User: What surface of the target does this binder cover?

Advisor: The target is a TonB-dependent receptor from a Flavobacteriaceae bacterium, possibly just one domain of it. The binder, a nanobody, covers a patch of strands and neighboring loops with both hydrophobic and polar side chains. All structures and outcomes here come from computation, and none from experiment.

User: These are the sequences, numbered sequentially with no antibody scheme.

Target: MKISTKTRMIIATCLILTASISYSQQLITGNILDDSGKQIAFASVIEPETSFGTTTNKKGEFTLNIKKLPTKVTISSLNHIQKTIVVNSTENITVILQNRKKKKSSKE

Starting nanobody: DVQLVESGGGLVQPGGSLRLSCAASESIIPLYFMAWYRQGPGEQRELVAVISPDGDAAYADSVKGRFTISRDNAKNMVYLLMSNLRPEDTAVYYCNRNGIGPWGQGTQVTVSS

How do they meet at the outset?

Advisor: In the binder's CDR3, Asn98 hydrogen-bonds to target Ser44 and Thr55, Ile100 rests against target Ile46 and Gly53, and Gly101 pairs backbone to backbone with target Ser51. Phe33 in CDR1 lies on target Phe42 and Thr55, and Val50 in CDR2 on target Leu78. The framework takes part too: Leu47 meets target Ser77 and Leu78, Glu46 meets target Arg100, and Asp61 hydrogen-bonds to target Asn79. This is the working design, the reference for each round until a variant improves on it.

User: What does the substitution Ala58Ile do in CDR2?

Advisor: Predicted binding is about the same, so it is not kept. Alanine only grazes target Leu78, whereas isoleucine packs against both Leu78 and Phe42. Binder Asn98 stops packing against target Ser44, which may offset the gain.

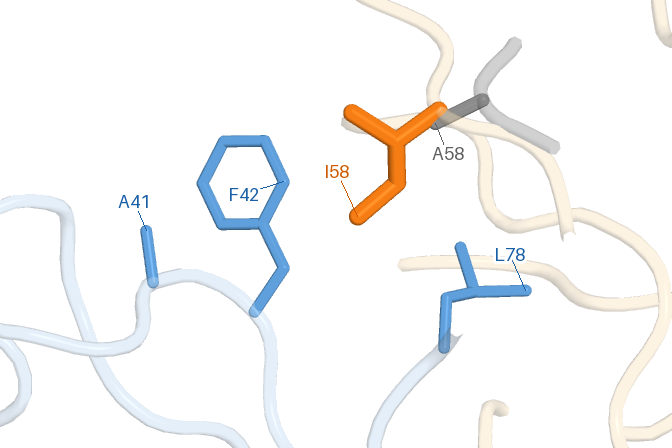
Ala58Ile near target Phe42 and Leu78, with the old side chain gray, the new one orange and target residues blue. Only one of the repeated predictions is pictured each time, with dashes for its possible hydrogen bonds; only those that persist from model to model count as bonds in the text.

User: What about Asn98Ser together with Gly101Tyr in CDR3?

Advisor: The pair is predicted to bind worse and is dropped. The original residues hydrogen-bond to target Ser44, Thr55 and Ser51, but the variant has no reliable placement. Either substitution, or both, could be responsible.

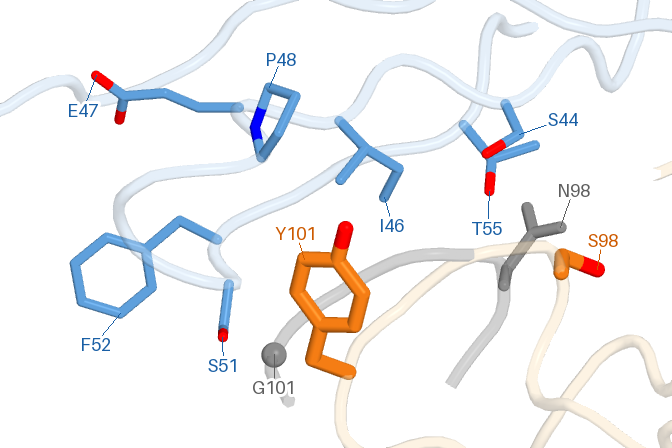
Asn98Ser and Gly101Tyr with target Ser44, Ile46, Ser51 and Thr55.

User: And Gly99Glu, in the same loop?

Advisor: The predicted effect is negative, so glycine stays. It lightly touches target Ser44 and Ile46, and with glutamate the model finds no dependable arrangement. There may be little room for a side chain here.

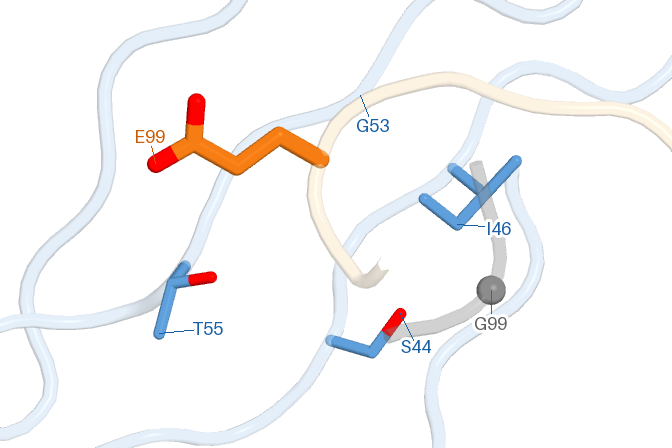
Gly99Glu laid onto the earlier design's pose, near target Ser44, Ile46 and Thr55.

User: How does Asn98Thr fare?

Advisor: It scores level with the working design and is not adopted. Threonine keeps the backbone hydrogen bond to target Ser44 but loses the packing there and the bond to target Thr55, while binder Ile100 leaves target Ile46. Those contacts seem dispensable in this setting.

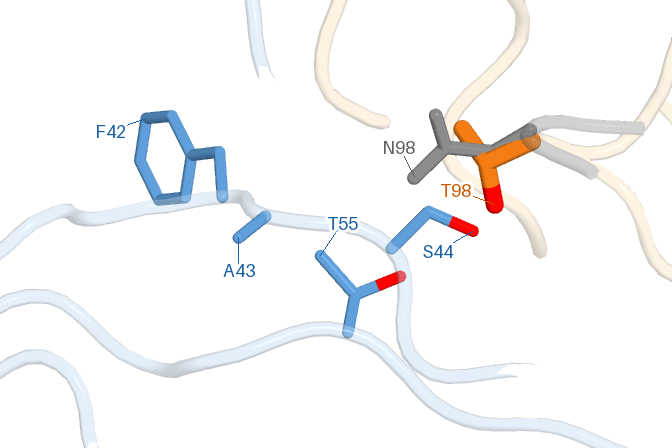
Asn98Thr beside target Phe42, Ala43, Ser44 and Thr55.

User: What happens with Gly99Leu?

Advisor: It is predicted to bind more weakly and is set aside. Glycine's light contact with target Ser44 and Ile46 gives way to an uncertain pose. Leucine is uncharged, so bulk or lost backbone flexibility is a likelier problem at this position than charge.

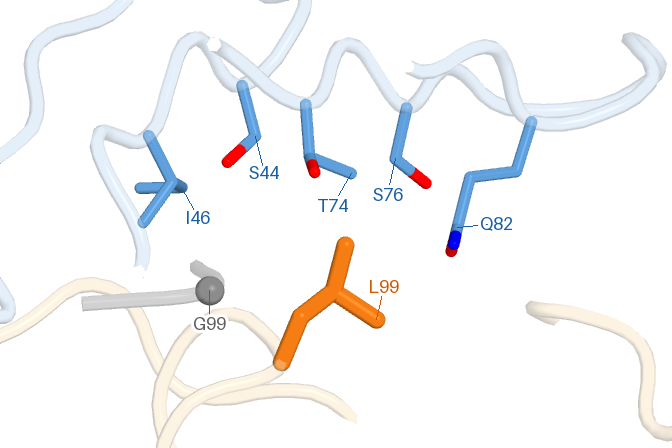
Gly99Leu with target Ser44, Ile46 and Ser76.

User: And Pro102Leu, at the end of CDR3?

Advisor: The calculation is indifferent, and proline remains. Proline has no lasting target contact, while leucine reaches target Ser51. In an apparently even trade, binder Asn98 loses its backbone bond to target Ser44, and binder Ile100 its packing on target Ile46.

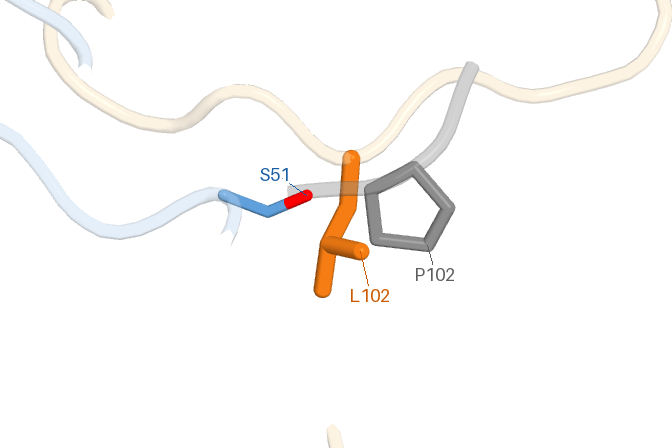
Pro102Leu next to target Ser51.

User: What does Gly99Lys give?

Advisor: It scores below the working design and is discarded. No trustworthy pose replaces glycine's approach to target Ser44 and Ile46. Acidic, hydrophobic and basic replacements all lose ground, suggesting that the loop needs glycine's smallness or flexibility.

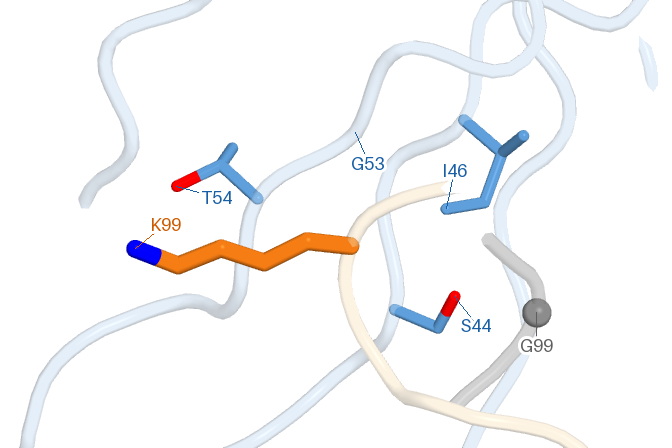
Gly99Lys laid onto the earlier design's pose, near target Ser44 and Ile46.

User: How about Asn98Asp?

Advisor: It is strongly disfavored by the calculation, so asparagine stays. The bonds to target Ser44 and Thr55 can no longer be assigned, because the pose is unreliable. Aspartate has nearly the same shape, which points to its negative charge as a poor match for this uncharged patch.

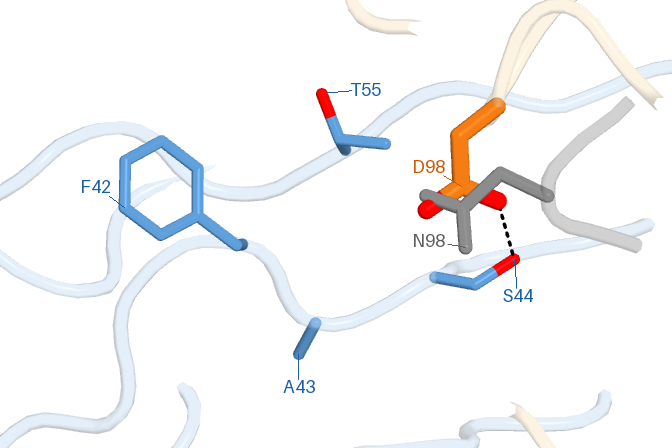
Asn98Asp beside target Phe42, Ala43, Ser44 and Thr55.

User: And Pro102Lys?

Advisor: Predicted binding hardly moves, and the working design stands. Lysine brushes target Ser51, which proline does not steadily reach, and the same contacts with target Ser44 and Ile46 disappear as with leucine. This position appears tolerant but offers little.

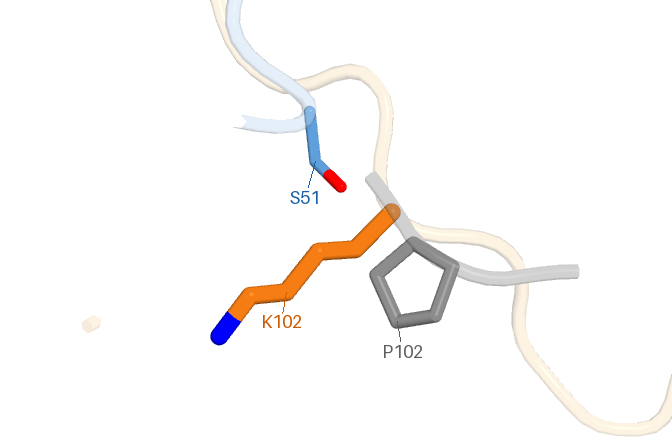
Pro102Lys next to target Ser51.

User: What does Ala58Gln do?

Advisor: It is predicted to bind better and enters the working design. Where alanine skims target Leu78, glutamine packs against target Phe42. Binder Tyr59 gains a backbone hydrogen bond to target Asn79, though binder Asn98 stops packing on target Ser44. Isoleucine also reaches Phe42 without benefit, so the new backbone bond may be what separates them.

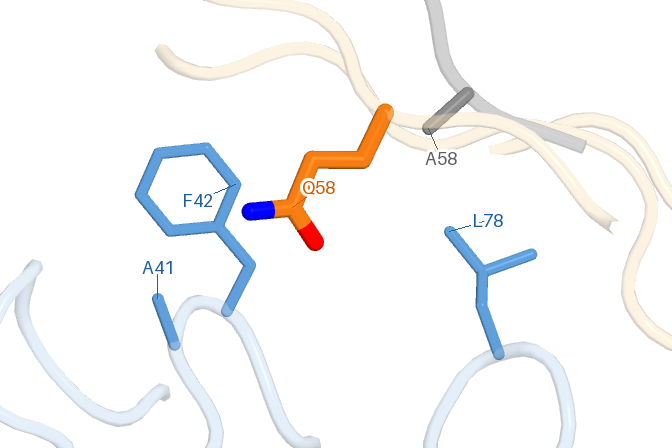
Ala58Gln near target Ala41, Phe42 and Leu78.

User: What about Phe33Asn in CDR1?

Advisor: The predicted effect is strongly negative, and phenylalanine is retained. Its ring lies against target Phe42 and Thr55, and with the small, polar asparagine the binder cannot be placed with confidence. This design seems to depend on that aromatic packing.

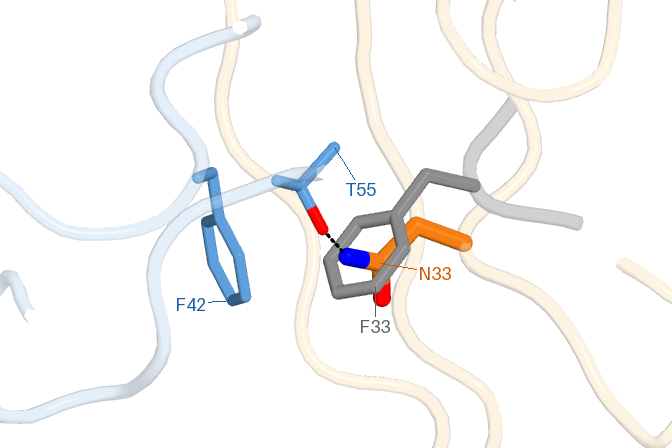
Phe33Asn with target Phe42 and Thr55.

User: And Asn98Tyr?

Advisor: This variant is predicted to bind more tightly and becomes the working design. Tyrosine keeps the backbone bond to target Ser44 and gives up asparagine's bond to Thr55. It hydrogen-bonds to the backbone of target Phe42 and packs along target Ala43, Ser44 and Thr55. Binder Ser52 and Gln58 both lose contact with target Phe42. A broad ring with a hydroxyl plausibly suits these small strand residues, covering them while reaching exposed backbone.

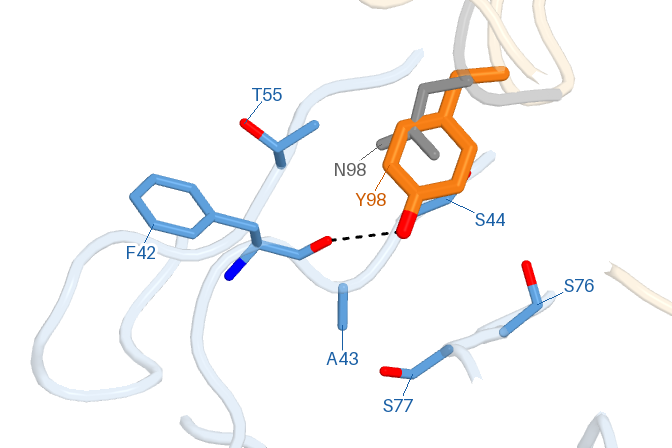
Asn98Tyr with target Phe42, Ala43, Ser44 and Thr55.

User: What comes of Tyr98Asp with Gly101Gln?

Advisor: Together they score far below the working design and are rejected. Tyrosine's contacts from target Phe42 to Thr55 and glycine's backbone pairing with target Ser51 give way to an unresolved pose. The result fits aspartate's earlier showing, but glutamine's share cannot be separated.

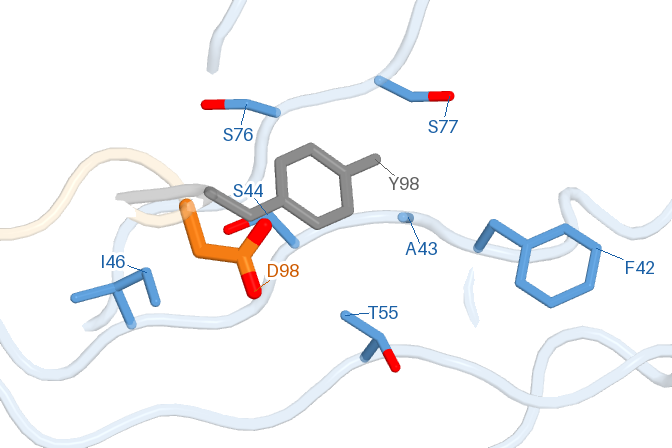
Tyr98Asp with target Phe42, Ala43, Ser44 and Thr55.

User: What does Phe33Asn do in the present working design?

Advisor: Here it is favored by the calculation and carried forward. Asparagine still packs against target Phe42 but does not reach Thr55. Binder Val50 shifts from target Leu78 to Phe42, binder Glu46 picks up packing on target Arg100, and binder Gly101 loses its backbone bond to target Ser51. The only sequence difference from the earlier attempt is binder Tyr98. It covers target Thr55 itself, so it probably makes the ring at position 33 unnecessary.

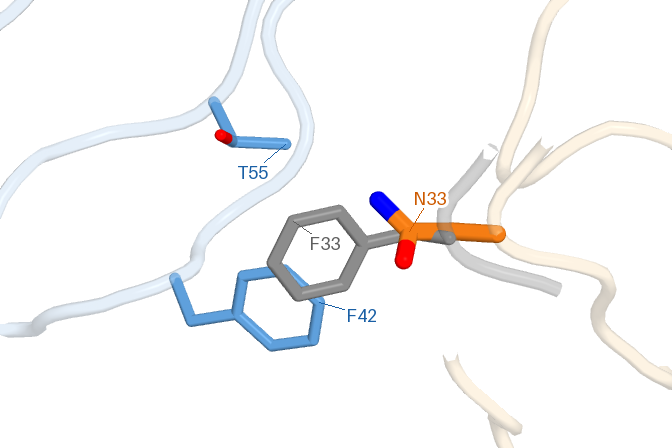
Phe33Asn beside target Phe42 and Thr55.

User: How do Ile29Val in CDR1 and Tyr59Ile in CDR2 fare together?

Advisor: The predicted effect is positive, and both join the working design. Position 29 has no persistent target contact before or after. Tyrosine at 59 grazes target Leu78 and Asn79, isoleucine only Leu78, and neighboring binder Gln58 now packs on target Leu78. These modest shifts do not clearly explain the gain, and neither substitution can be credited alone.

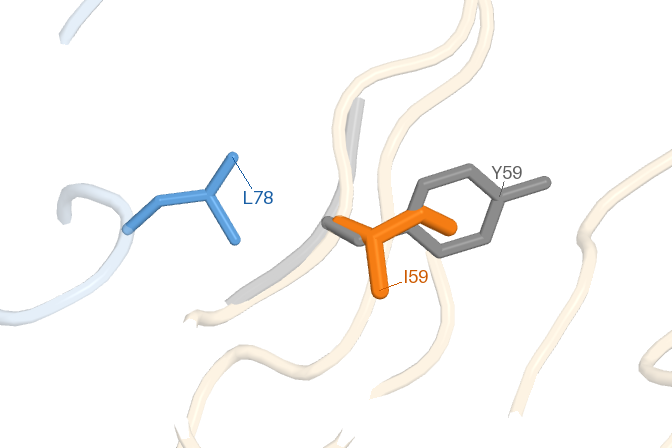
Tyr59Ile near target Leu78.

User: And Gly101Met?

Advisor: It is predicted to bind much worse, so glycine is kept. Glycine just touches target Ser51, and methionine adds only a glancing contact with target Pro48. Meanwhile, binder Tyr37 in the framework loses a hydrogen bond to target Ser76. The added side chain may disturb how CDR3 and the framework sit together.

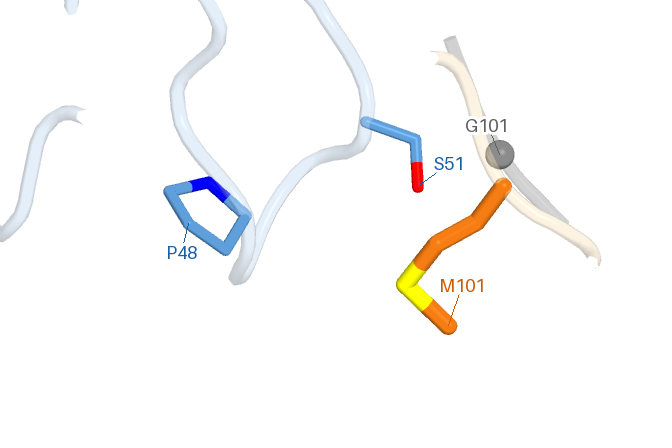
Gly101Met with target Pro48 and Ser51.

User: What happens with Tyr98Gly?

Advisor: It scores far below the working design, which keeps tyrosine. That residue packs on target Phe42, Ser44 and Thr55 and hydrogen-bonds to Phe42 and Ser44, whereas glycine leaves no credible pose. With the ring at binder position 33 already gone, this one probably anchors the strand contact.

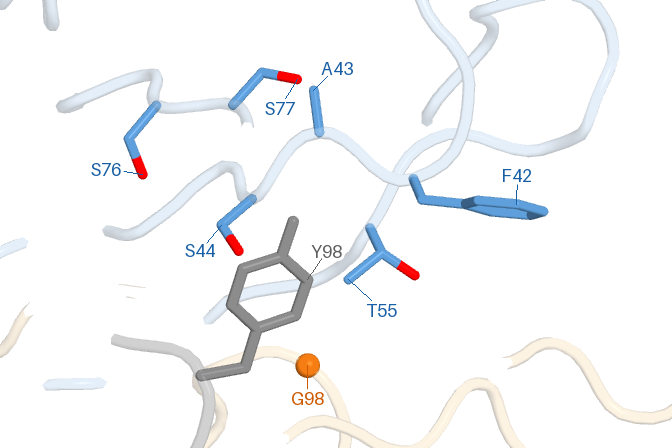
Tyr98Gly with target Phe42, Ala43, Ser44 and Thr55.

User: What about Val50Arg in CDR2 with Ile100Val in CDR3?

Advisor: The pair is predicted to bind far more weakly and is not kept. Arginine packs on target Phe42 as valine does, while the shorter residue at 100 trades packing on target Ser51 for faint contact with Ile46 and Ser51. A charge beside a hydrophobic patch or looser CDR3 packing could be the cost, but this round cannot distinguish them.

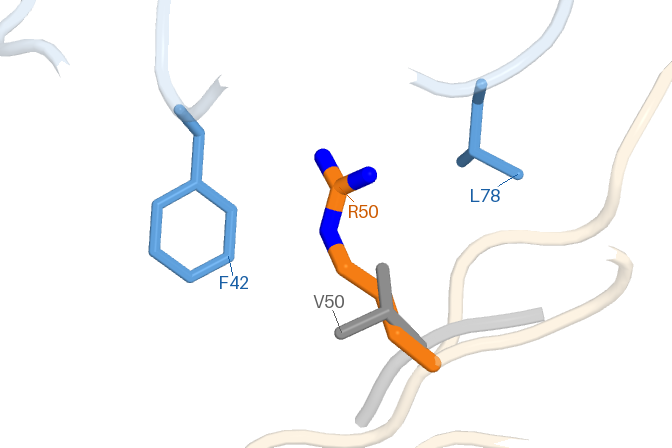
Val50Arg near target Phe42 and Leu78.

User: Which design comes out best overall?

Advisor: The one carrying Ile29Val, Phe33Asn, Ala58Gln, Tyr59Ile and Asn98Tyr. It is predicted to bind far better than the starting nanobody, and its interface is modelled with confidence.

Final sequence: DVQLVESGGGLVQPGGSLRLSCAASESIVPLYNMAWYRQGPGEQRELVAVISPDGDAQIADSVKGRFTISRDNAKNMVYLLMSNLRPEDTAVYYCNRYGIGPWGQGTQVTVSS

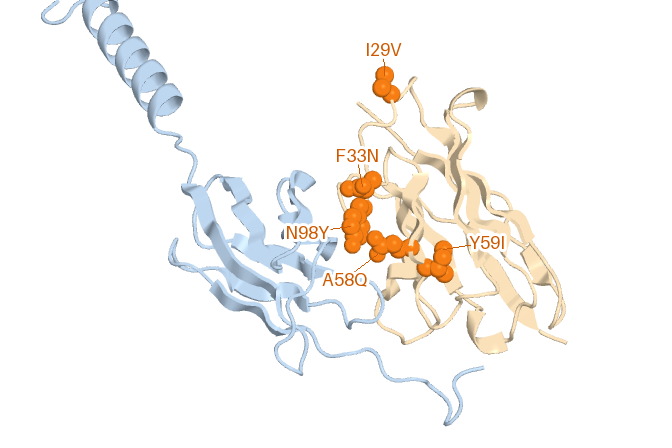
The whole final complex, with the target pale blue, the binder pale orange and side chains that differ from the start as orange spheres.

User: So what does this target want from a binder?

Advisor: The predictions favor tyrosine at binder position 98, covering target Phe42, Ser44 and Thr55 and bonding to the strand. With it in place, asparagine is preferred to phenylalanine at 33. Around hydrophobic target Phe42 and Leu78, the favored design uses uncharged side chains: Asn33 and Val50 on the former, Leu47 and Gln58 on the latter. Binder Ile100 packs on target Ser51, flanked by glycines at 99 and 101.

The framework supplies polar contacts, although no substitution tests them directly. Binder Tyr37 hydrogen-bonds to target Ser76, Glu43 forms a salt bridge with target Lys103, and Arg45 and Asp61 make backbone hydrogen bonds with target Arg100 and Asn79, respectively.

The calculations argue against aspartate or glycine at binder position 98, larger residues at 99 and 101, Val50Arg combined with Ile100Val, and removing the ring at 33 before tyrosine occupies 98. Extra contact alone, as with Ile58 or Leu102, brings no predicted gain.